Researcher: The target is UPF0102 protein A2927_01470, from the Patescibacteria group.

Target sequence: MSYKQEIGNLGEKLAQKFLISKGYRVLETNFKIRGGEVDLVCRKGKLLVFAEVKTRTNQNFGYPEESFDFKKRQRFQKAVLRYLLRSRYQSPWQVDLISIEIDKIAKKAKLRHYQAVEL

Starting minibinder sequence: MKKNLSEKEKELLEVFEKAVKELAEKYGLSVEEFKKTEDYKILKKNYEESDPNEDFIFFVDDDGAVMIYLL

In silico complex, binder last:
Amino acid sequence: MSYKQEIGNLGEKLAQKFLISKGYRVLETNFKIRGGEVDLVCRKGKLLVFAEVKTRTNQNFGYPEESFDFKKRQRFQKAVLRYLLRSRYQSPWQVDLISIEIDKIAKKAKLRHYQAVEL
Amino acid sequence: MKKNLSEKEKELLEVFEKAVKELAEKYGLSVEEFKKTEDYKILKKNYEESDPNEDFIFFVDDDGAVMIYLL
């Protein structure tokens, strides 16, 4: 497993534990269709939440919360629509961004949860 | 039990103790002063509720970010 994959896996693990601690129920991880994917599908009460998890180390890229590029947005939206159609979900839903910056040398991470982001 | 901690439990205790010292310094407090704060009580509760096999302790920073202390 590559270092980049290990960092991404840690970020998704951290995001899931964070959401559970805040009362979310994780319904699916890594929901994929042809041409689209969503990192986390979760629910808090009646609210269905589709979360993208952006994980970076201090040295690799700009701030994770500042980078939700056009191609990723289209892939994410496609997967969200597919999930909604499959589930026949009729309650409120939203899209969240969870950004995580990991510093493995300092053995720390910083997580920010942006709720109800626009795509 | 203080002397019967597993290796994982000892590592988590060390992470907790490091977090306490680091936050006390960040707040400009001695460790003893920091231990009287609500933030310490939250950190201690999170530590006590941590599973040693989970590899981390959560703490909410005062700027709204969540700090996560890793093993």
């Amino acid at each position: 497993m590559s270092y980049k994959q290990e960092i991404g896996n840690l970020g998704e693990k951290l995001a899931q534990k964070f959401l559970i601690s805040k009362g979310y129920r994780v319904l699916e991880t890594n929901f994929k269709i042809r041409g689209g994917e969503v990192d986390l599908v979760c629910r808090k009460g009646k609210l269905l939440v589709f979360a993208e998890v952006k994980t970076r180390t201090n040295q690799n890229f700009g701030y994770p919360e500042e980078s939700f590029d056009f191609k990723k947005r289209q892939r994410f939206q496609k997967a969200v629509l597919r999930y909604l159609l499959r589930s026949r979900y009729q309650s409120p839903w939203q899209v969240d961004l969870i950004s995580i910056e990991i510093d493995k040398i300092a053995k720390k991470a910083k997580l920010r949860h942006y709720q109800a982001v626009e795509l | 039990m203080k002397k019967n901690l597993s290796e994982k439990e000892k590592e988590l205790l060390e992470v907790f103790e490091k977090a306490v010292k680091e936050l006390a310094e960040k707040y400009g407090l001695s460790v003893e002063e920091f231990k009287k704060t609500e933030d310490y009580k939250i950190l201690k509760k999170n530590y006590e509720e941590s599973d040693p096999n989970e590899d981390f302790i959560f703490f909410v920073d005062d700027d709204g970010a969540v700090m996560i202390y890793l093993l």

Modeller: All structures and binding effects discussed here are predicted rather than measured.

Researcher: What does A65S, in the binder's second strand, do?

Modeller: Predicted affinity decreases. Ala65 rests against the target's Lys110 and Arg112, whereas the serine mutant has no reliable bound arrangement. A hydroxyl may suit the hydrocarbon stems of those side chains less well than a methyl does. The starting sequence remains the working design.

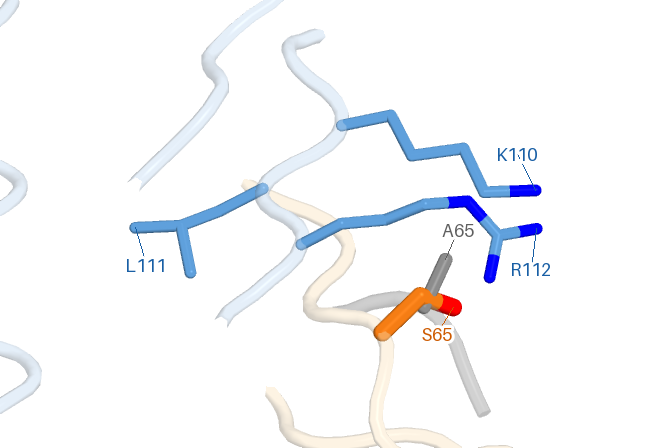
A65S beside target Lys110, Leu111 and Arg112, with the old side chain gray, the new one orange and target residues blue. Each close-up shows one of several predicted models, with close polar atoms joined by dashes; a bond that most other predictions lack is treated as absent in the text.

Researcher: And F56Y, in the first strand?

Modeller: It is predicted to be harmless, with no gain, so Phe56 stays. Phenylalanine touches Leu14 and Lys17 on the target's helix, while tyrosine makes no lasting contact. That suggests the ring's packing contributes little.

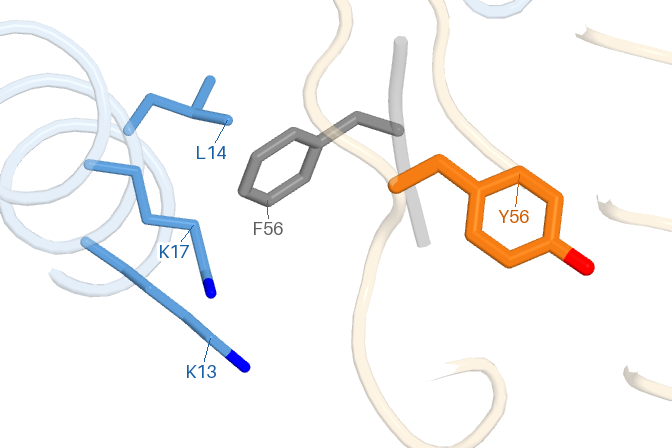
F56Y with target Lys13, Leu14 and Lys17.

Researcher: What about L70A, toward the end of the second strand?

Modeller: The modelled interaction gets weaker. Leu70 lies against target Lys107 and Lys108 and forms a backbone hydrogen bond with Lys107. With alanine, the binder cannot be placed confidently. Alanine has the same backbone groups, so lost side-chain packing is the likelier cause.

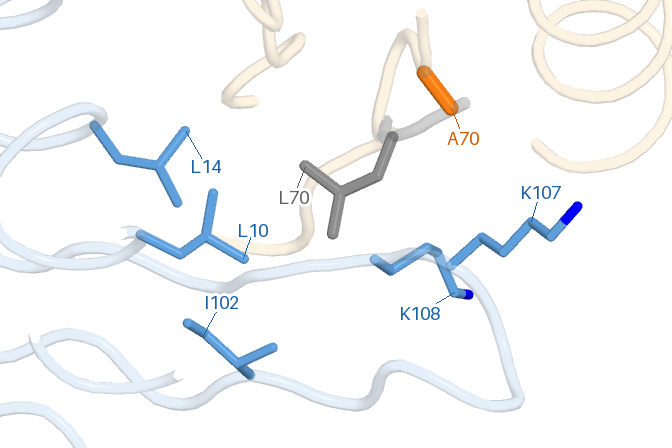
L70A overlaid on the earlier pose, near target Leu10, Leu14, Lys107 and Lys108.

Researcher: Back at binder position 65, how does A65T fare?

Modeller: It is predicted to be harmful. Alanine's fit against target Lys110 and Arg112 gives way to an uncertain binding mode. Together with serine, this suggests the site dislikes a hydroxyl, extra bulk or both.

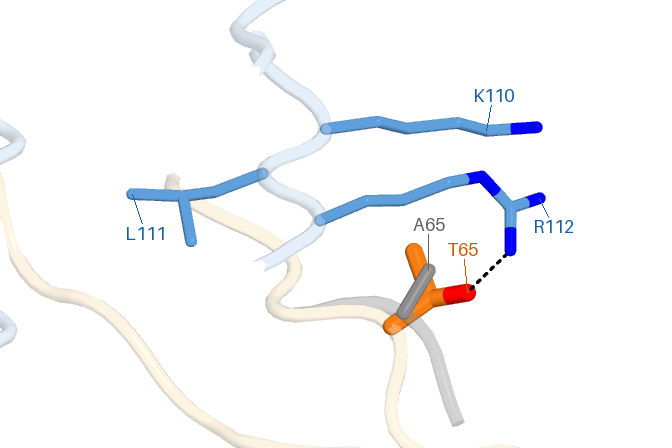
A65T with target Lys110, Leu111 and Arg112.

Researcher: What happens with Y69L, in the second strand?

Modeller: Predicted affinity drops. Tyr69 lies along target Lys108, and the leucine mutant finds no convincing position on the target. A flat ring may support the lysine's long chain better than a branched side chain can.

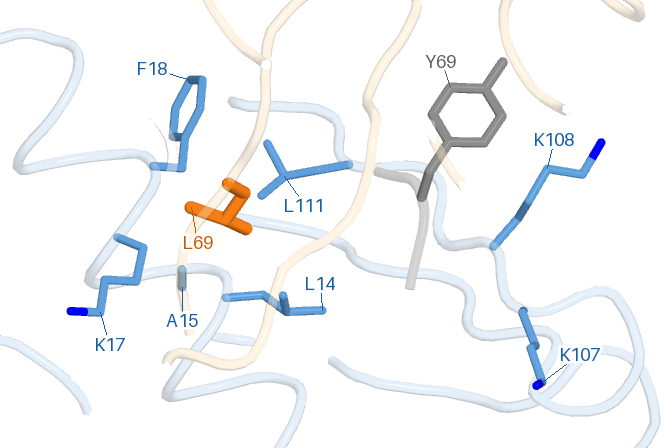
Y69L overlaid on the earlier pose, with target residues including Lys107 and Lys108.

Researcher: And Y69E at the same position?

Modeller: This also weakens the modelled interaction. Glutamate could in principle pair with target Lys108, which tyrosine touches, but no dependable complex emerges. Charge apparently cannot substitute for the ring, and Tyr69 stays.

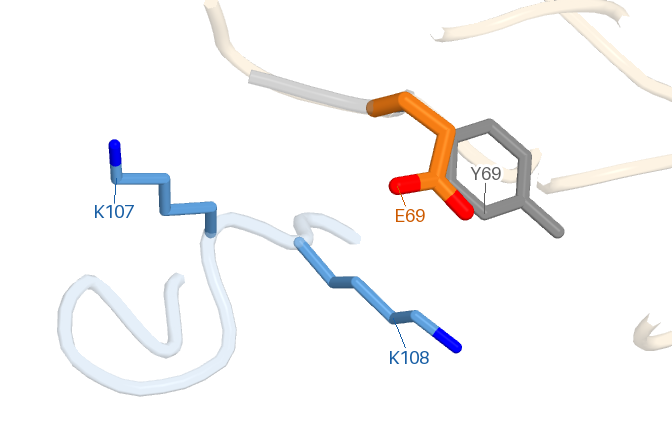
Y69E with target Lys107 and Lys108.

Researcher: What does L71W do at the binder's tail?

Modeller: The replacement is predicted to be harmful. Leu71 only grazes target Lys107, yet tryptophan leaves the binder's placement in doubt. So slight a contact does not explain the loss.

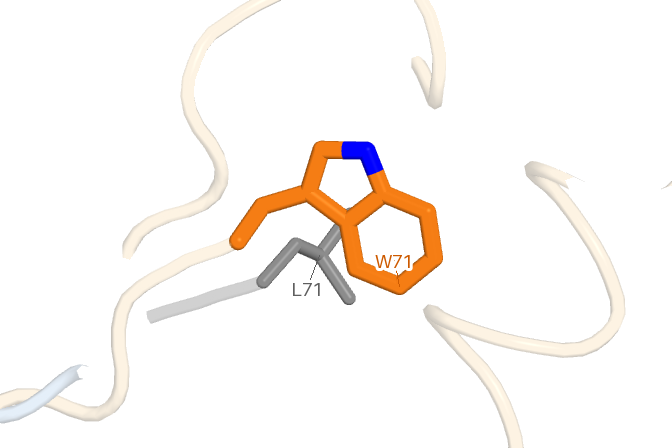
L71W, with no target residue close enough to be drawn.

Researcher: How about L70Q?

Modeller: Predicted affinity decreases, so the working design is still the starting one. Leucine's packing against target Lys107 and Lys108 gives way to a poorly defined complex. Glutamine is similar in size but polar, so alongside alanine it suggests this position needs nonpolar bulk.

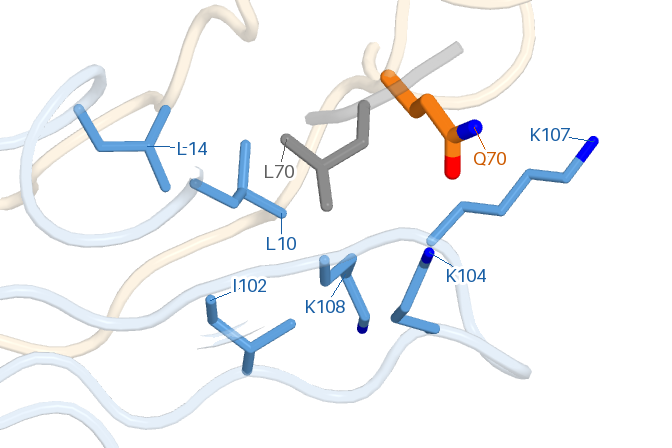
L70Q overlaid on the earlier pose, near target Leu10, Leu14, Lys107 and Lys108.

Researcher: What comes of V66T, in the second strand?

Modeller: The modelled interaction gets stronger, and Thr66 enters the working design. Valine touches target Phe18 and Leu111. Threonine, similarly branched and well suited to strands, keeps the Phe18 contact and the backbone hydrogen bonding to Leu111, but loses the packing against Leu111. Binder Phe56 also loses contact with target Lys17. These changes do not account for the gain.

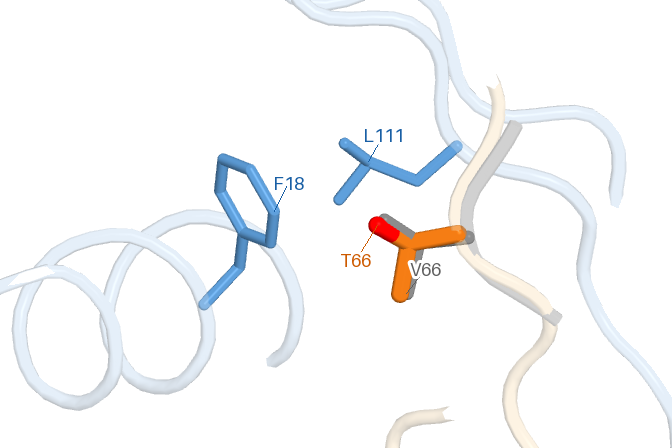
V66T with target Phe18 and Leu111.

Researcher: What about K18R, V60E and L70F together?

Modeller: Predicted affinity increases greatly, and all three are carried forward. In the binder's first helix, Lys18 has no stable contact, while Arg18 leans on target Lys107 and hydrogen bonds to its backbone. In the first strand, Val60 is likewise unengaged, while Glu60 forms a salt bridge with target Lys22.

Phe70 keeps the backbone bond to target Lys107 and the packing that leucine by now has with Leu14, Lys107 and Lys108, and its larger ring also reaches Leu10. Elsewhere, binder Glu22, Phe56 and Phe58 gain packing with target Lys108, Lys17 and Ser21 respectively, while binder Ile68 stops pressing on target Ala109. Each replacement plausibly contributes, but none can be credited alone.

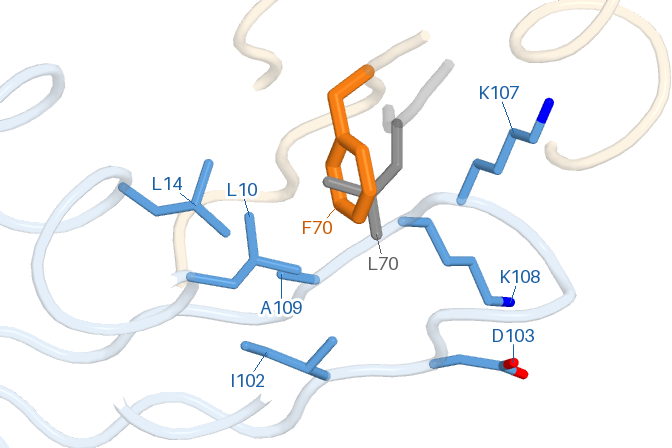
L70F with target residues including Leu10, Leu14, Lys107 and Lys108.

Researcher: What does E22D do in the binder's first helix?

Modeller: It is predicted to be helpful, and the working design takes Asp22. Both acids touch target Lys108 and form a salt bridge with it, while a bridge from binder Asp55 to target Lys13 disappears. The contacts offer no clear explanation, though a shorter side chain may give up less freedom on pairing.

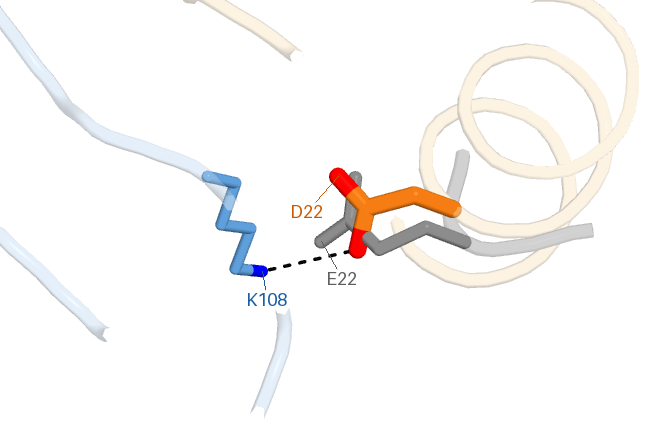
E22D with target Lys108.

Researcher: And L71Y, at the tail?

Modeller: The modelled interaction gets much weaker, so Leu71 stays. Leucine merely brushes target Lys107, but the tyrosine mutant has no trustworthy placement. Both aromatic replacements here are disfavored, for reasons the contacts do not reveal.

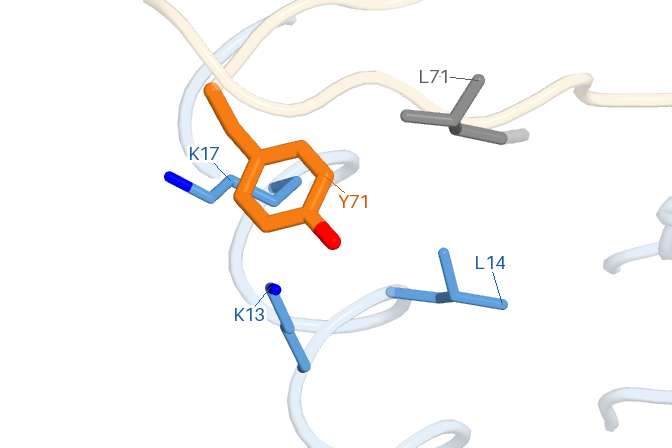
L71Y overlaid on the earlier pose, with target Lys13, Leu14 and Lys17.

Researcher: How does F56E fare?

Modeller: Predicted affinity is essentially unchanged, and the replacement is not kept. Glutamate retains phenylalanine's contact with target Lys17 and adds salt bridges to Lys13 and Lys17. Binder Asp55 also pairs with that Lys17. Charged groups must shed water to pair, which may cancel the benefit.

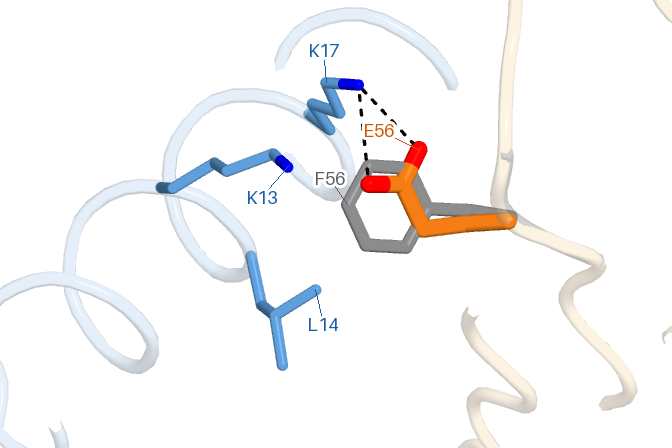
F56E with target Lys13, Leu14 and Lys17.

Researcher: What about I68F, in the middle of the second strand?

Modeller: It is predicted to be harmful. Ile68 sits against target Leu14 and Leu111, with backbone hydrogen bonding to Ala109. Phenylalanine keeps all that and reaches target Phe18, but binder Phe58 loses its own contact with Phe18. The larger ring may crowd out its neighbor, a cost that the returning bridge from binder Asp55 to target Lys13 apparently does not offset. Ile68 stays.

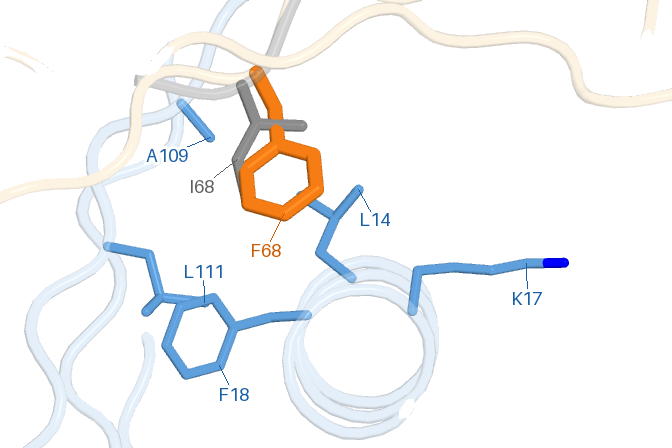
I68F with target Leu14, Lys17, Phe18, Ala109 and Leu111.

Researcher: What happens when R18Y, I68S and Y69L are combined?

Modeller: Predicted affinity falls sharply, and none is kept. In the working design, Arg18 bonds to the backbone of target Lys107, Ile68 covers target Leu14 and Leu111, and Tyr69 supports target Lys108. The mutant has no credible bound structure. Y69L is already unfavorable alone in the starting design, and losing arginine's hydrogen bond and isoleucine's nonpolar surface could add to that, but their shares cannot be separated.

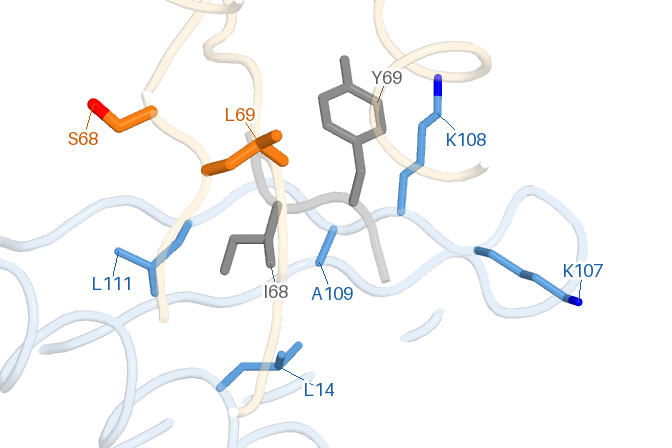
I68S and Y69L overlaid on the earlier pose, with target Leu14, Lys107, Lys108, Ala109 and Leu111.

Researcher: And K2E, in the binder's opening loop?

Modeller: The modelled interaction holds steady. Neither residue consistently touches the target, which probably explains why reversing the charge matters so little. The working design keeps Lys2.

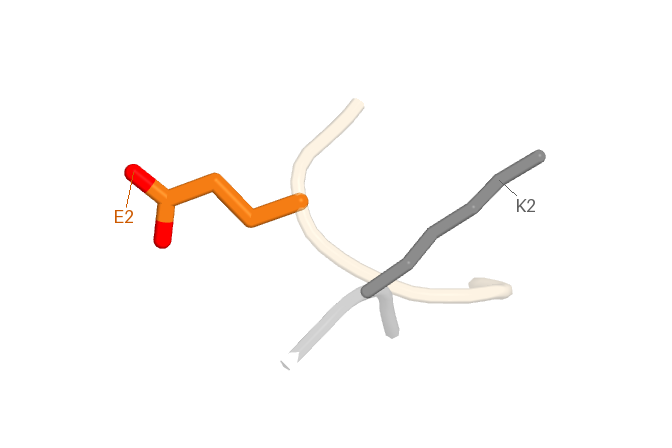
K2E with the old binder overlaid on the new pose and no target residue near enough to draw.

Researcher: What does F56I do?

Modeller: Predicted affinity increases, and Ile56 is adopted. Like phenylalanine, it rests against target Lys17, so the contacts do not explain the difference. Isoleucine branches close to the backbone, unlike phenylalanine, tyrosine or glutamate, and may steady the first strand.

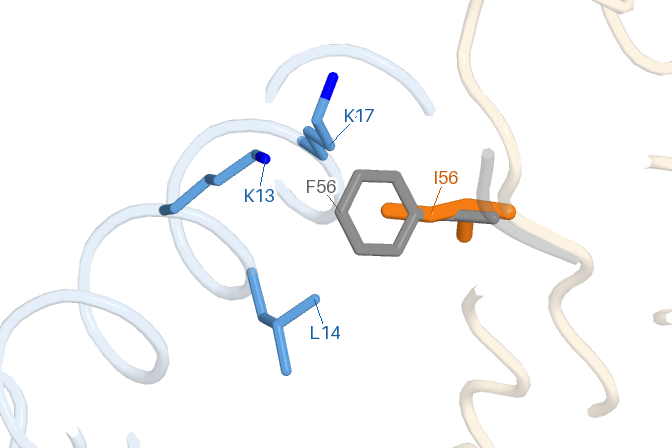
F56I with target Lys13, Leu14 and Lys17.

Researcher: How about D63Y, in the loop between the binder's strands?

Modeller: The modelled interaction gets weaker, so Asp63 stays. Aspartate forms salt bridges with target Lys110 and Arg112, plus a backbone hydrogen bond to Arg112, whereas tyrosine only skims Arg112. Binder Lys26 no longer sits near the like charge of target Lys110, but the lost pairing seems to outweigh that relief.

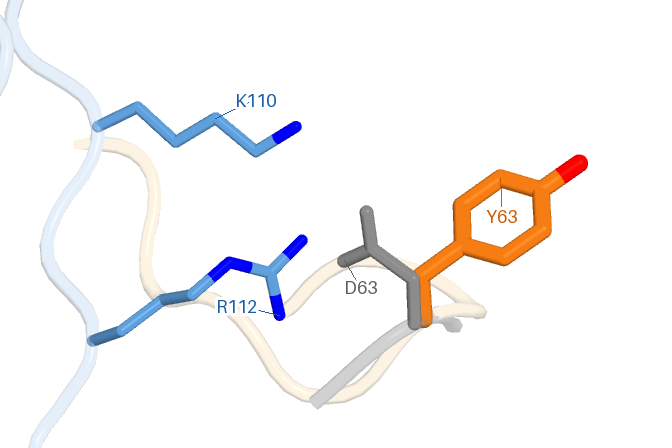
D63Y with target Lys110 and Arg112.

Researcher: Which design is best overall?

Modeller: The one carrying K18R, E22D, F56I, V60E, V66T and L70F. Its predicted binding is far stronger than the starting design's, and its interface is modelled with confidence.

Final sequence: MKKNLSEKEKELLEVFERAVKDLAEKYGLSVEEFKKTEDYKILKKNYEESDPNEDIIFFEDDDGATMIYFL

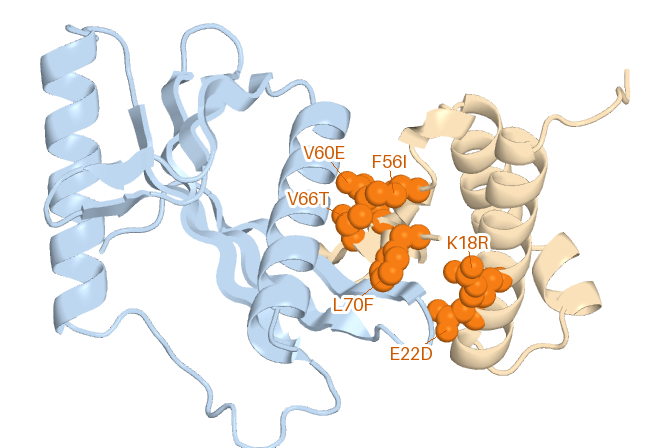
The whole final complex, with the target pale blue, the binder pale orange and side chains that differ from the start as orange spheres.

Researcher: So what does this target want from a binder?

Modeller: The predictions favor a strand that pairs with the target's own, with binder positions 66, 68 and 70 hydrogen bonded to the backbones of target Leu111, Ala109 and Lys107. Their side chains meet the nonpolar face of the target's helix at Phe18, Leu14 and Leu10. Threonine is preferred over valine at 66, isoleucine over phenylalanine at 68, and a large nonpolar residue at 70. On the strand's other face, small Ala65 and aromatic Tyr69 suit the target's long basic side chains. From the neighboring strand, Phe58 covers target Lys17, Phe18 and Ser21, and isoleucine does best at 56.

Around this core, the predictions favor acids facing positive charges: binder Asp22 at target Lys108, and binder Asp63 at target Lys110 and Arg112. Binder Arg18, Glu60 and Phe70 are supported only as a group, and extra salt bridges from position 56 bring no predicted gain. The binder replacements to avoid are serine or threonine at 65, phenylalanine at 68, leucine or glutamate at 69, small or polar residues at 70, tyrosine at 63 and large aromatics at 71.